Redesigning a Minibinder Against a Chloroflexota Histidine Kinase

Target, a histidine kinase from Chloroflexota (possibly one domain of it): MKSMTVRDAMHKGVVSCDSSISVRDAARIMNEKKLRSLVVVDFDCALAGIISETDIVAARLVHEGSKPWDQLTVGEIMTNRVLTVTPDMSLKEAAKIIIDHRIHRVVVAEPDDICNPIGILSLGDIMRYLERIEREGSAEARGEPESQEAR
Starting binder, 84 residues: MEFTPEAIRAAEEELRRSMRERGIPMGYLYVEWRDEEGRPRAYLFIVRGEALYILSLGPPDDPRTREKLERAVRNVEEQRRRLQ

Here is the predicted structure of the unmutated complex.
């Protein structure tokens, strides 16, 4: 029986920005990279927060009196509460963290390299992973090849 | 050139290409692009494996921008040593 870990399910390839970048420029990064959030890491190599499409929309359309978004910085509106998990943490434990804290995602980093996030884990990532391993397990039980050829 | 999705993609592609050609696990690319008022703004792209960092350094003629750049580059060089 294999233990499922955060590393197995996480989305690899974290995109980060600093807290002084403008909200508009953060949105442009998110659009180019097709991301709903960016990790914020300051110049002192500290995980400072997460800026999300929710944060941007709230700041621009909902909260009156905000600066123009090209003059508003990520640091002024980002979510400061960031939870980090390790890649070797069990997937069950990580899922509980996401659910219990009512957050959308956790940042994945090694314990001794916290300012270098290596992944992001959401419930969507976990769902896709669970579906994949069930499909692959069913193929193995029937003795089918480990091929993913599209037809 | 301005800070646009197309410019971001081109910068990342150029940086990753240079890293492959040089065989290095971590690299950076400095760019000066223009803001809405046409004034130059400096940015630093950093790639480490699959990770991408995009840092806003400020106006290129500001001494604080140079200080941020030097600090960021030293950090990259230190991390690169640990990876190699």
């Amino acid at each position: 029986m294999k233990s499922m870990t955060v590393r197995d399910a996480m989305h690899k390839g974290v995109v980060s920005c600093d807290s002084s970048i403008s909200v508009r420029d953060a949105a442009r990064i998110m659009n180019e990279k097709k991301l709903r959030s960016l990790v914020v890491v300051d110049f002192d190599c500290a995980l400072a927060g997460i800026i999300s499409e929710t944060d941007i929309v709230a700041a621009r359309l909902v909260h009156e009196g905000s600066k123009p978004w090209d003059q508003l910085t990520v640091g002024e509106i980002m979510t400061n509460r960031v939870l980090t998990v390790t890649p070797d943490m069990s997937l069950k434990e990580a899922a509980k963290i996401i659910i219990d804290h009512r957050i959308h995602r956790v940042v994945v980093a090694e314990p001794d390299d916290i300012c270098n996030p290596i992944g992001i884990l959401s419930l969507g990532d976990i769902m896709r992973y669970l579906e994949r391993i069930e499909r692959e397990g069913s193929a193995e039980a029937r003795g089918e090849p480990e091929s993913q050829e599209a037809r | 050139m301005e800070f646009t999705p197309e410019a971001i993609r081109a910068a990342e592609e150029e940086l990753r290409r240079s890293m492959r050609e040089r065989g290095i696990p971590m690299g950076y690319l400095y760019v000066e692009w223009r803001d809405e008022e046409g004034r130059p703004r400096a940015y630093l792209f950093i790639v480490r494996g699959e990770a991408l960092y995009i840092l806003s350094l400020g106006p290129p003629d500001d001494p604080r921008t140079r200080e941020k750049l030097e600090r960021a580059v030293r950090n990259v060089e230190e991390q690169r040593r640990r990876l190699q």

The binder sits where a helix, a strand and some loops of the target meet. The target's helix offers charged residues (Arg24, Asp25, Arg28, Glu32, Lys33) around the greasy Ile29. Its strand offers Val14, Val15 and Ser16, and nearby loops add Phe43, Asp44, Asp113 and Asn116. The binder's helix 1 lies against the target's helix, while its strand 3 pairs with the target's strand, backbone to backbone, through Leu52 and Ile54. Leu55, Leu57 and Lys68 cover the target's Phe43.

No binding has been measured here: every structure and every outcome below is computed. Each design changes the running best, which at first is the starting binder, and replaces it only if the predicted binding improves.

Characterise the predicted binding outcome of Glu12Ile + Arg48Tyr + Tyr53Phe. Strongly impaired binding, by the prediction, so the running best stays. Before the change, Glu12 on helix 1 forms a salt bridge with the target's Lys33, Arg48 on strand 2 forms one with Asp113, and Tyr53 on strand 3 hydrogen-bonds to Asn116. Afterwards the model cannot place the binder with confidence, so there are no new contacts to read. One likely factor is that uncharged Ile12 cannot pair with Lys33, but the three substitutions are not separated.

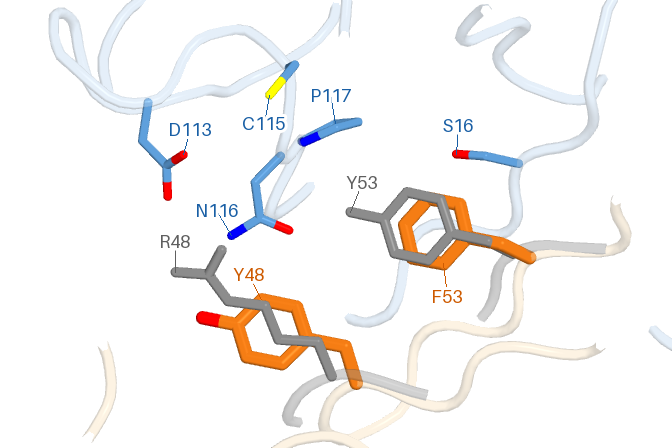
Close-up of Tyr53Phe and Arg48Tyr, with the old side chains in gray, the new ones in orange and the target's Ser16, Asp113, Cys115, Asn116 and Pro117 in blue, the variant being laid onto the earlier design's pose. Only one of the repeated predictions is pictured each time, with dashes for its possible hydrogen bonds; the text follows the consensus of the predictions, so the two can differ.

If we make Glu12Tyr + Glu36Asn + Glu50Val, do we lose affinity? Yes, predicted affinity falls a long way, and the running best is kept. Glu36, in a loop, forms salt bridges with the target's Arg24 and Arg28, and Glu12 pairs with Lys33. Glu50 has only slight contact with Gly13 and Val14. The new complex has no dependable modelled position. Tyr and Asn carry no charge, so the loss of those salt bridges probably contributes, though the share of each substitution is unknown.

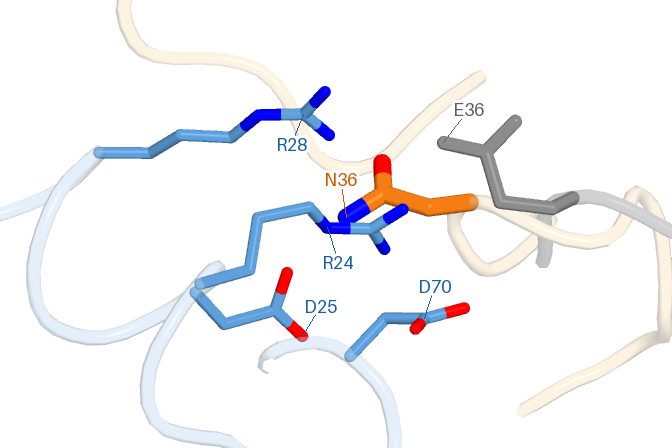
Close-up of Glu36Asn beside the target's Arg24, Asp25, Arg28 and Asp70, the variant laid onto the earlier design's pose.

Which direction does the predicted affinity for the target move with Ile54Val + Leu55His? Downward, and far, so the running best does not change. Both residues are on strand 3. Ile54 pairs with the target's Ser16 through its backbone and rests its side chain on Ile29, while Leu55 covers Phe43. The model finds no reliable placement for the pair of changes. His is more polar than Leu, which may suit the greasy Phe43 less well, but Ile54Val could matter too.

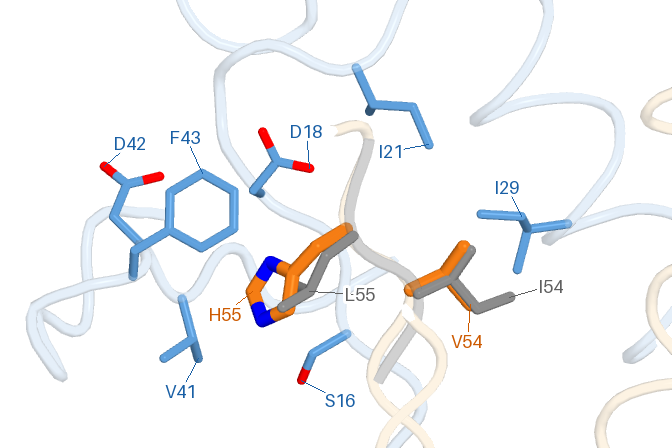
Close-up of Ile54Val and Leu55His with the target's Ser16, Asp18, Ile21, Ile29, Val41, Asp42 and Phe43.

I would like to ask, if you don't mind, whether Glu36Tyr + Ser56His is bad news for the predicted binding of the binder. Yes, it's very bad news, and the running best stands. Glu36 again gives up its salt bridges with the target's Arg24 and Arg28. Ser56, at the end of strand 3, has a backbone hydrogen bond to Asp18 and touches Ile21. No trustworthy interface emerges after the change. Losing the negative charge at 36 is a plausible cause, but this design alone cannot clear His56.

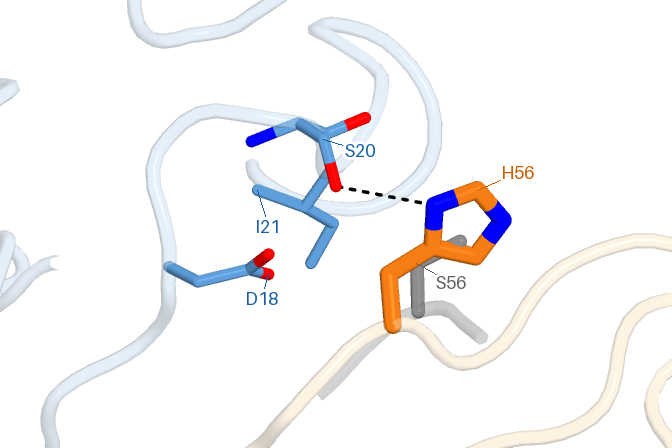
Close-up of Ser56His near the target's Asp18, Ser20 and Ile21.

Characterise the predicted binding outcome of Arg71Trp. Improved binding, by the prediction, and this design becomes the running best. Position 71 is on helix 2, where Arg makes only slight contact with the target's Phe43. Trp packs against that ring. Elsewhere, Gln79 gains a hydrogen bond to the target's Asn116 while Tyr53 loses its own. The likeliest reason for the gain is that a large aromatic side chain suits an exposed aromatic one better than a charged chain does.

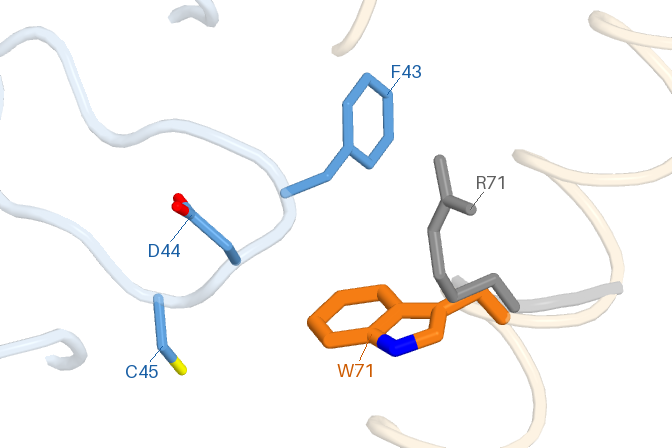
Close-up of Arg71Trp with the target's Phe43, Asp44 and Cys45.

If we make Ile8Met, do we lose affinity? Yes, the predicted loss is large, and the running best keeps its Ile. From helix 1, Ile8 packs against the target's Arg28, Ile29 and Glu32. Met8 still reaches Ile29 and Glu32 but no longer Arg28, and the neighbouring Pro5 loses Arg28 as well. Ser56 gains a backbone hydrogen bond to Ser20. Met is longer and more flexible than Ile, so it may fill this spot less neatly, yet these modest shifts hardly account for so large a fall.

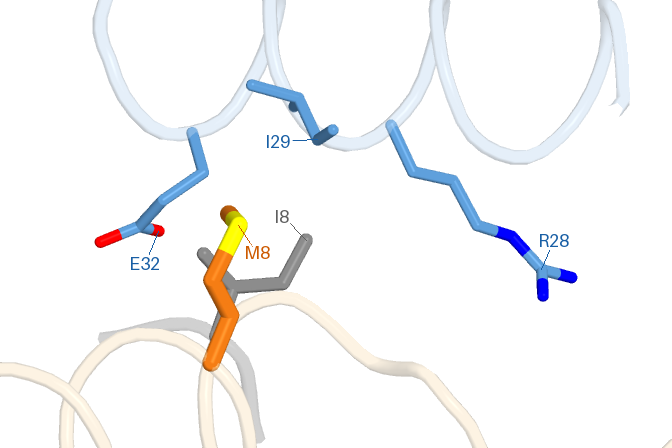
Close-up of Ile8Met against the target's Arg28, Ile29 and Glu32.

Which direction does the predicted affinity move with Glu36Asp + Arg48Lys + Glu50Leu? Downward, by a wide margin, so the running best remains. This design keeps the sign of the charge at 36 and at 48. In the running best, Glu36 forms a salt bridge with the target's Arg24, though it also sits near the like-charged Asp70, and Arg48 pairs with Asp113 and lies against Asn116. The new model gives no firm pose. Asp is shorter than Glu, so it may not reach Arg24 as well, but Lys48 or Leu50 could equally be at fault.

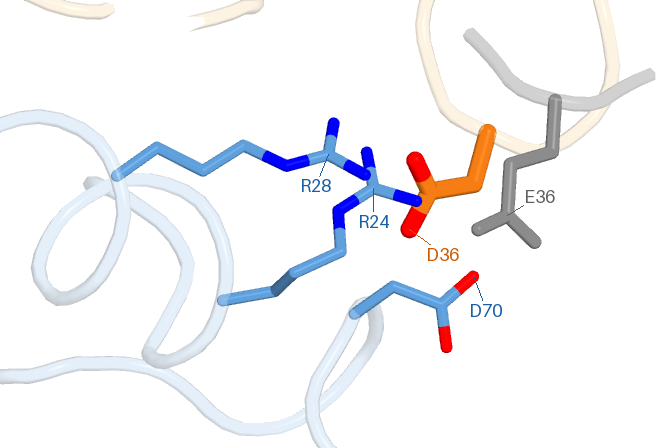
Close-up of Glu36Asp with the target's Arg24, Arg28 and Asp70, the variant laid onto the earlier design's pose.

I would like to ask, if you don't mind, whether Phe3Met + Leu52Ile is bad news for the predicted binding. Yes, very bad news, and the running best is unchanged. Met3 keeps the backbone hydrogen bond to the target's Arg28 and its packing on Asp25 and Ile29, but no longer packs on Arg28. Ile52 keeps its backbone pairing with Val14 and Ser16 and its contact with Val15, but loses Lys33. Most of the interface contacts at both positions survive, so they do not explain the size of the fall.

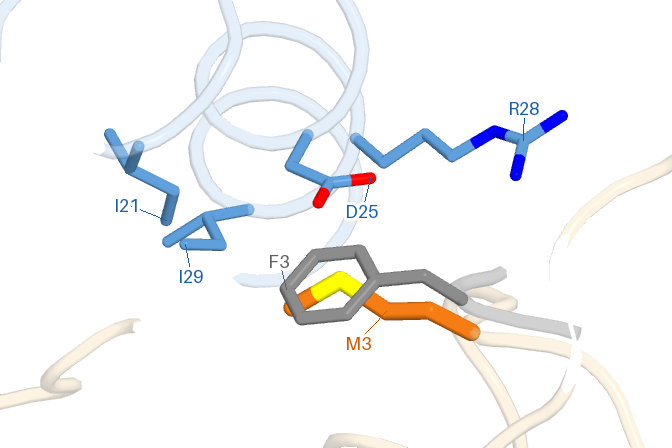
Close-up of Phe3Met beside the target's Ile21, Asp25, Arg28 and Ile29.

Characterise the predicted binding outcome of Glu12Lys + Ala51Leu + Leu52Phe. Impaired binding, by the prediction, and the running best holds. Here the binder is modelled in a different pose. Phe52 pairs its backbone with the target's Val82 and Thr84 and packs on Leu83, Leu51 rests on Val82, and Lys12 lies close to the like-charged Arg81. The original pairing with Val14 and Ser16 is gone. Phe is bulkier than Leu and may not fit the old place, though any of the three substitutions could be behind the move.

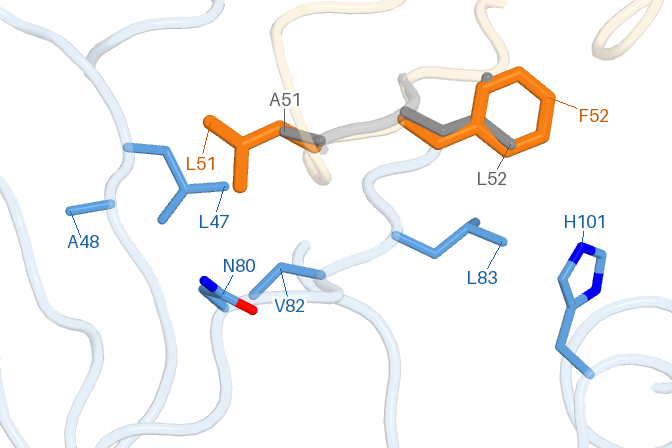
Close-up of Leu52Phe and Ala51Leu with the target's Leu47, Ala48, Asn80, Val82, Leu83 and His101, the old binder laid onto the new pose.

If we make Arg9Glu + Glu36Leu + Glu50Asp, do we lose affinity? Yes, predicted affinity drops heavily, and the running best stays in place. On helix 1, Arg9 both packs on the target's Glu32 and forms a salt bridge with it. Glu36 holds Arg24, and Glu50 hardly meets the target at all. Once changed, the binder has no settled position in the model. Glu9 would put a negative charge opposite the negative Glu32, a probable source of repulsion, but Leu36 also removes a salt bridge.

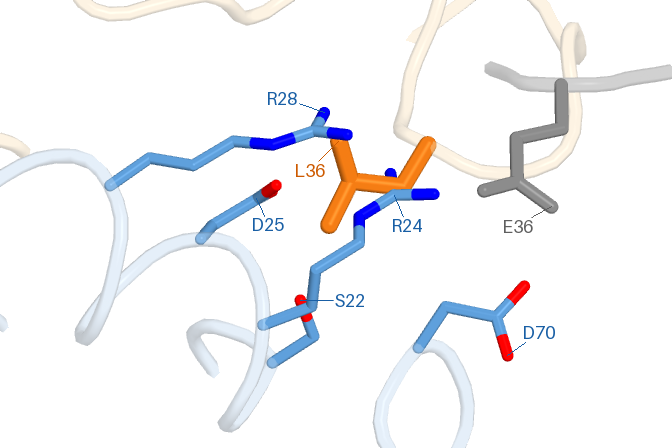
Close-up of Glu36Leu with the target's Ser22, Arg24, Asp25, Arg28 and Asp70, the variant laid onto the earlier design's pose.

Which direction does the predicted affinity move with Leu52Ala + Lys68Leu? Downward, and steeply, so the running best carries on. The modelled pose shifts again: Ala52 pairs its backbone with the target's Val82 and Thr84, and Leu68, on helix 2, leaves Phe43 for Pro111. Ala is much smaller than Leu, so strand 3 probably loses part of its grip on the target's Val15 and Lys33. The part played by Leu68 cannot be told apart.

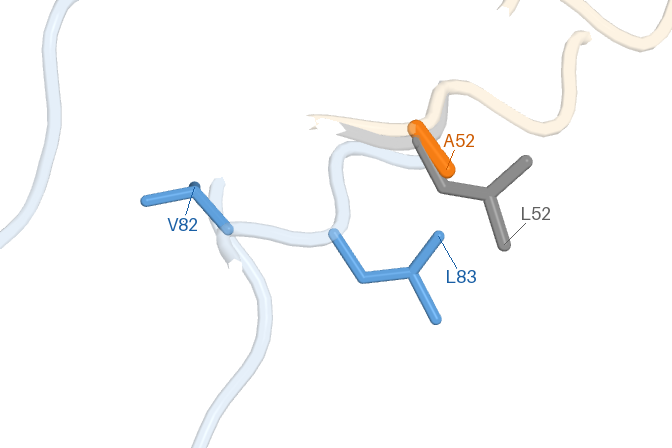
Close-up of Leu52Ala with the target's Val82 and Leu83, the old binder laid onto the new pose.

I would like to ask, if you don't mind, whether Ala51Asn + Ser56His + Asn75His is bad news for the predicted binding. No, it's good news, and this design is the new running best. Ala51 has little to do with the target, whereas the side chain of Asn51 hydrogen-bonds to the backbone of Val14 and Pro117 and to Asn116. His56 keeps the backbone bond to Asp18 and adds hydrogen bonds to Ser20. His75 finds no lasting contact, and Gln79 loses its bond to Asn116. The new polar side chains probably help by meeting polar groups, but the credit cannot be divided.

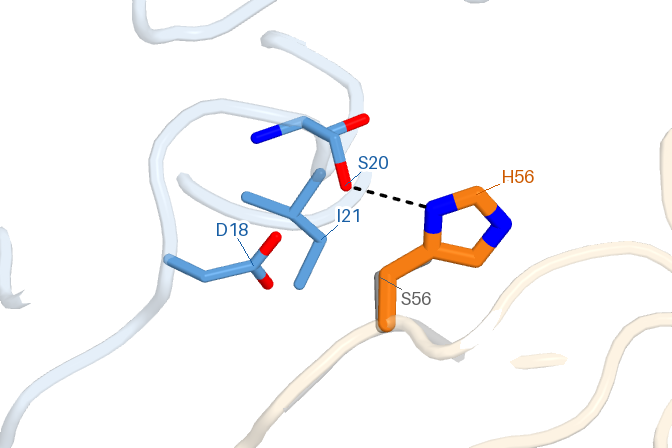
Close-up of Ser56His with the target's Asp18, Ser20 and Ile21.

Characterise the predicted binding outcome of Pro5Glu + Leu55Val + His56Tyr. Strongly impaired binding, by the prediction, so the running best is retained. Pro5 packs on the target's Arg28 and Glu32, Leu55 covers Phe43, and His56 holds Ser20 and touches Ile21. With all three replaced, the model offers no believable arrangement. Val is smaller than Leu and may cover Phe43 less fully, but nothing here isolates it from the other two.

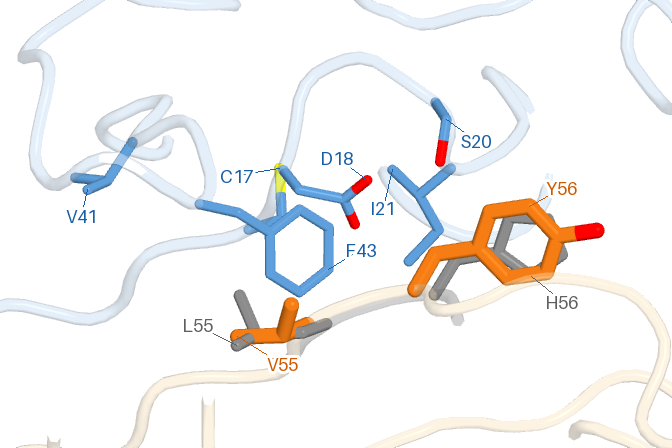
Close-up of His56Tyr and Leu55Val with the target's Cys17, Asp18, Ser20, Ile21, Val41 and Phe43, the variant laid onto the earlier design's pose.

If we make Trp71Arg, do we lose affinity? Yes, predicted affinity falls, and the running best keeps Trp. This substitution restores the starting residue at 71 while leaving the later changes in place. Arg71 gains a salt bridge with the target's Asp44 but gives up the packing on Phe43. The likely reading is that one salt bridge does not make up for the lost aromatic contact.

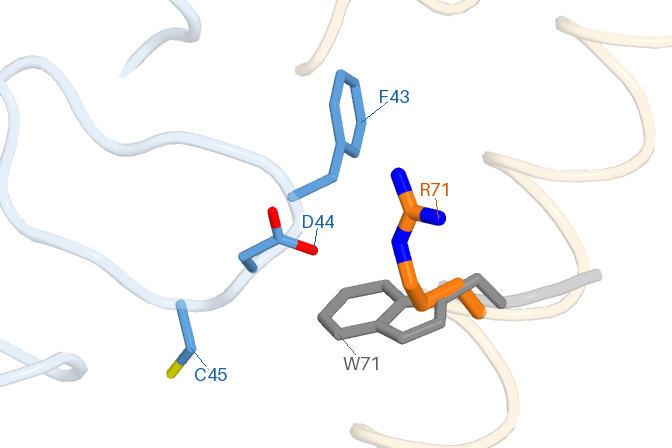
Close-up of Trp71Arg with the target's Phe43, Asp44 and Cys45.

Which direction does the predicted affinity move with Glu50Asp + Tyr53Thr? Upward, and the design becomes the running best. Asp50 keeps the negative charge and the same faint contacts with the target's Lys12, Gly13 and Val14. Thr53 still packs on Ser16 but loses the hydrogen bond that Tyr53 makes to Asn116. On contacts alone this looks like a small loss, so they do not explain the gain, nor do they show which substitution brings it.

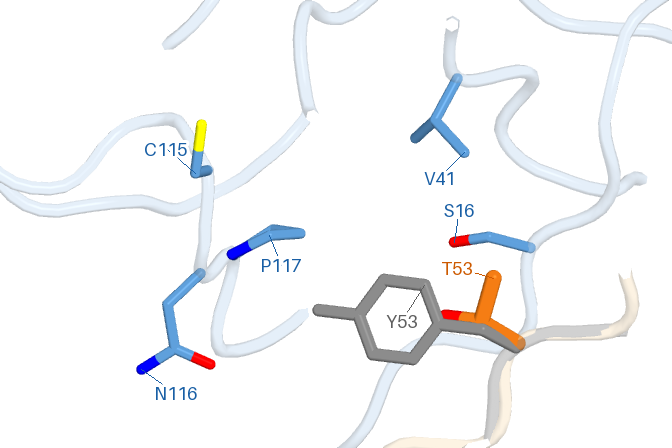
Close-up of Tyr53Thr with the target's Ser16, Val41, Cys115, Asn116 and Pro117.

I would like to ask, if you don't mind, whether Trp71Gln is bad news for the predicted binding. Yes, very bad news, and the running best is left as it is. Trp71 packs on the target's Phe43 and Asp44. With Gln71, the model loses confidence in the whole placement. Gln is polar and has no aromatic ring, so it probably cannot replace Trp over Phe43.

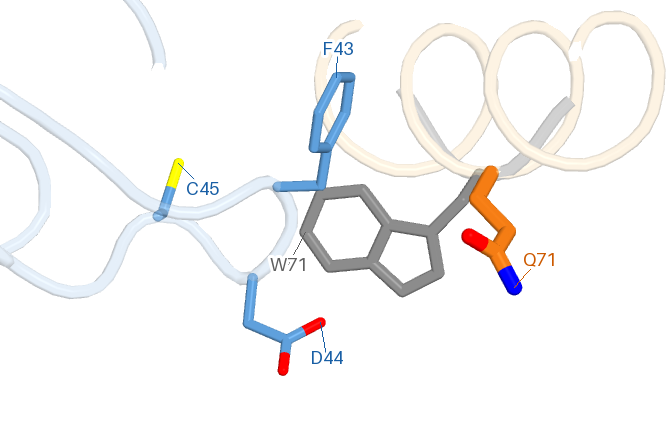
Close-up of Trp71Gln with the target's Phe43, Asp44 and Cys45, the variant laid onto the earlier design's pose.

Characterise the predicted binding outcome of Arg48Asn + Asn51Val + Thr53Asn. Impaired binding, by the prediction, and the running best stays. Asn48 no longer packs on the target's Asn116, and Val51 has only passing contact where Asn51 made several hydrogen bonds. In return, Asn53 hydrogen-bonds to Ser16, and Asp50 gains backbone pairing with Val14. Val's side chain cannot form hydrogen bonds, which probably costs something at 51, though the loss is shared among three substitutions.

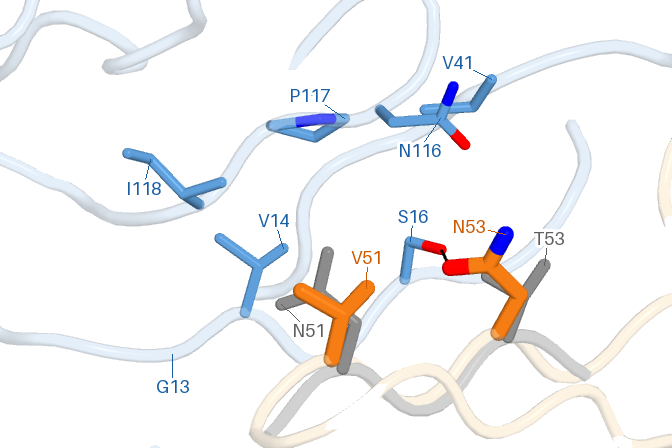
Close-up of Asn51Val and Thr53Asn with the target's Gly13, Val14, Ser16, Val41, Asn116, Pro117 and Ile118.

That leaves the design with Glu50Asp + Tyr53Thr as the overall best. It differs from the starting binder by Glu50Asp + Ala51Asn + Tyr53Thr + Ser56His + Arg71Trp + Asn75His, and it is predicted to bind far better. Its interface is modelled with confidence, and His75 now packs on the target's Cys45.

Final binder: MEFTPEAIRAAEEELRRSMRERGIPMGYLYVEWRDEEGRPRAYLFIVRGDNLTILHLGPPDDPRTREKLEWAVRHVEEQRRRLQ

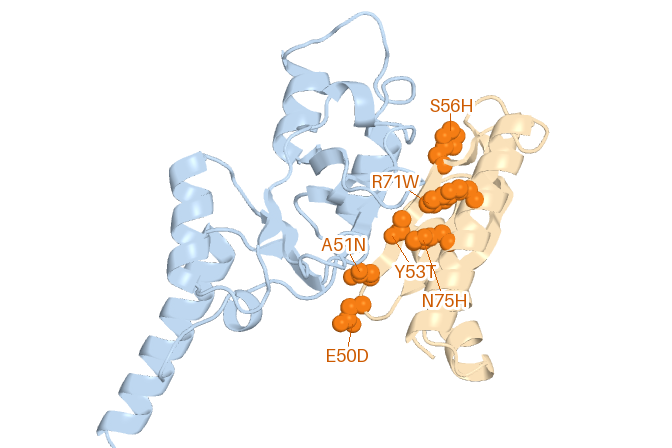
The whole final complex, with the target in pale blue, the binder in pale orange and the side chains that differ from the start as orange spheres.

What does this target want from a binder? The clearest answer is at 71, where single substitutions test the position: the predictions favor Trp over Arg or Gln against the target's Phe43. Position 8 is also tested alone, and there they favor Ile over Met beside Ile29.

On strand 3, they favor Leu at 52, since every design with Ile, Phe or Ala there does worse, always alongside another change. Leu at 55 is likewise the safer choice over Phe43. Asn at 51 and His at 56 offer hydrogen bonds to the target's loops and strand, and both arrive in a design that improves. Yet His56 also appears in one that fails, so its value may depend on its surroundings. Thr53 is acceptable even without the bond to Asn116.

Around the target's charged helix, the predictions favor keeping Glu12 opposite Lys33, Arg9 opposite Glu32 and Glu36 opposite Arg24. Arg48, beside Asn116, also seems worth keeping. All four were changed only in company, so this advice is tentative. What to avoid, on this evidence, is removing or reversing those charges, trading the greasy contacts on Phe43 for polar ones, and altering the size or shape of Leu52, where the modelled binder can slide to another site.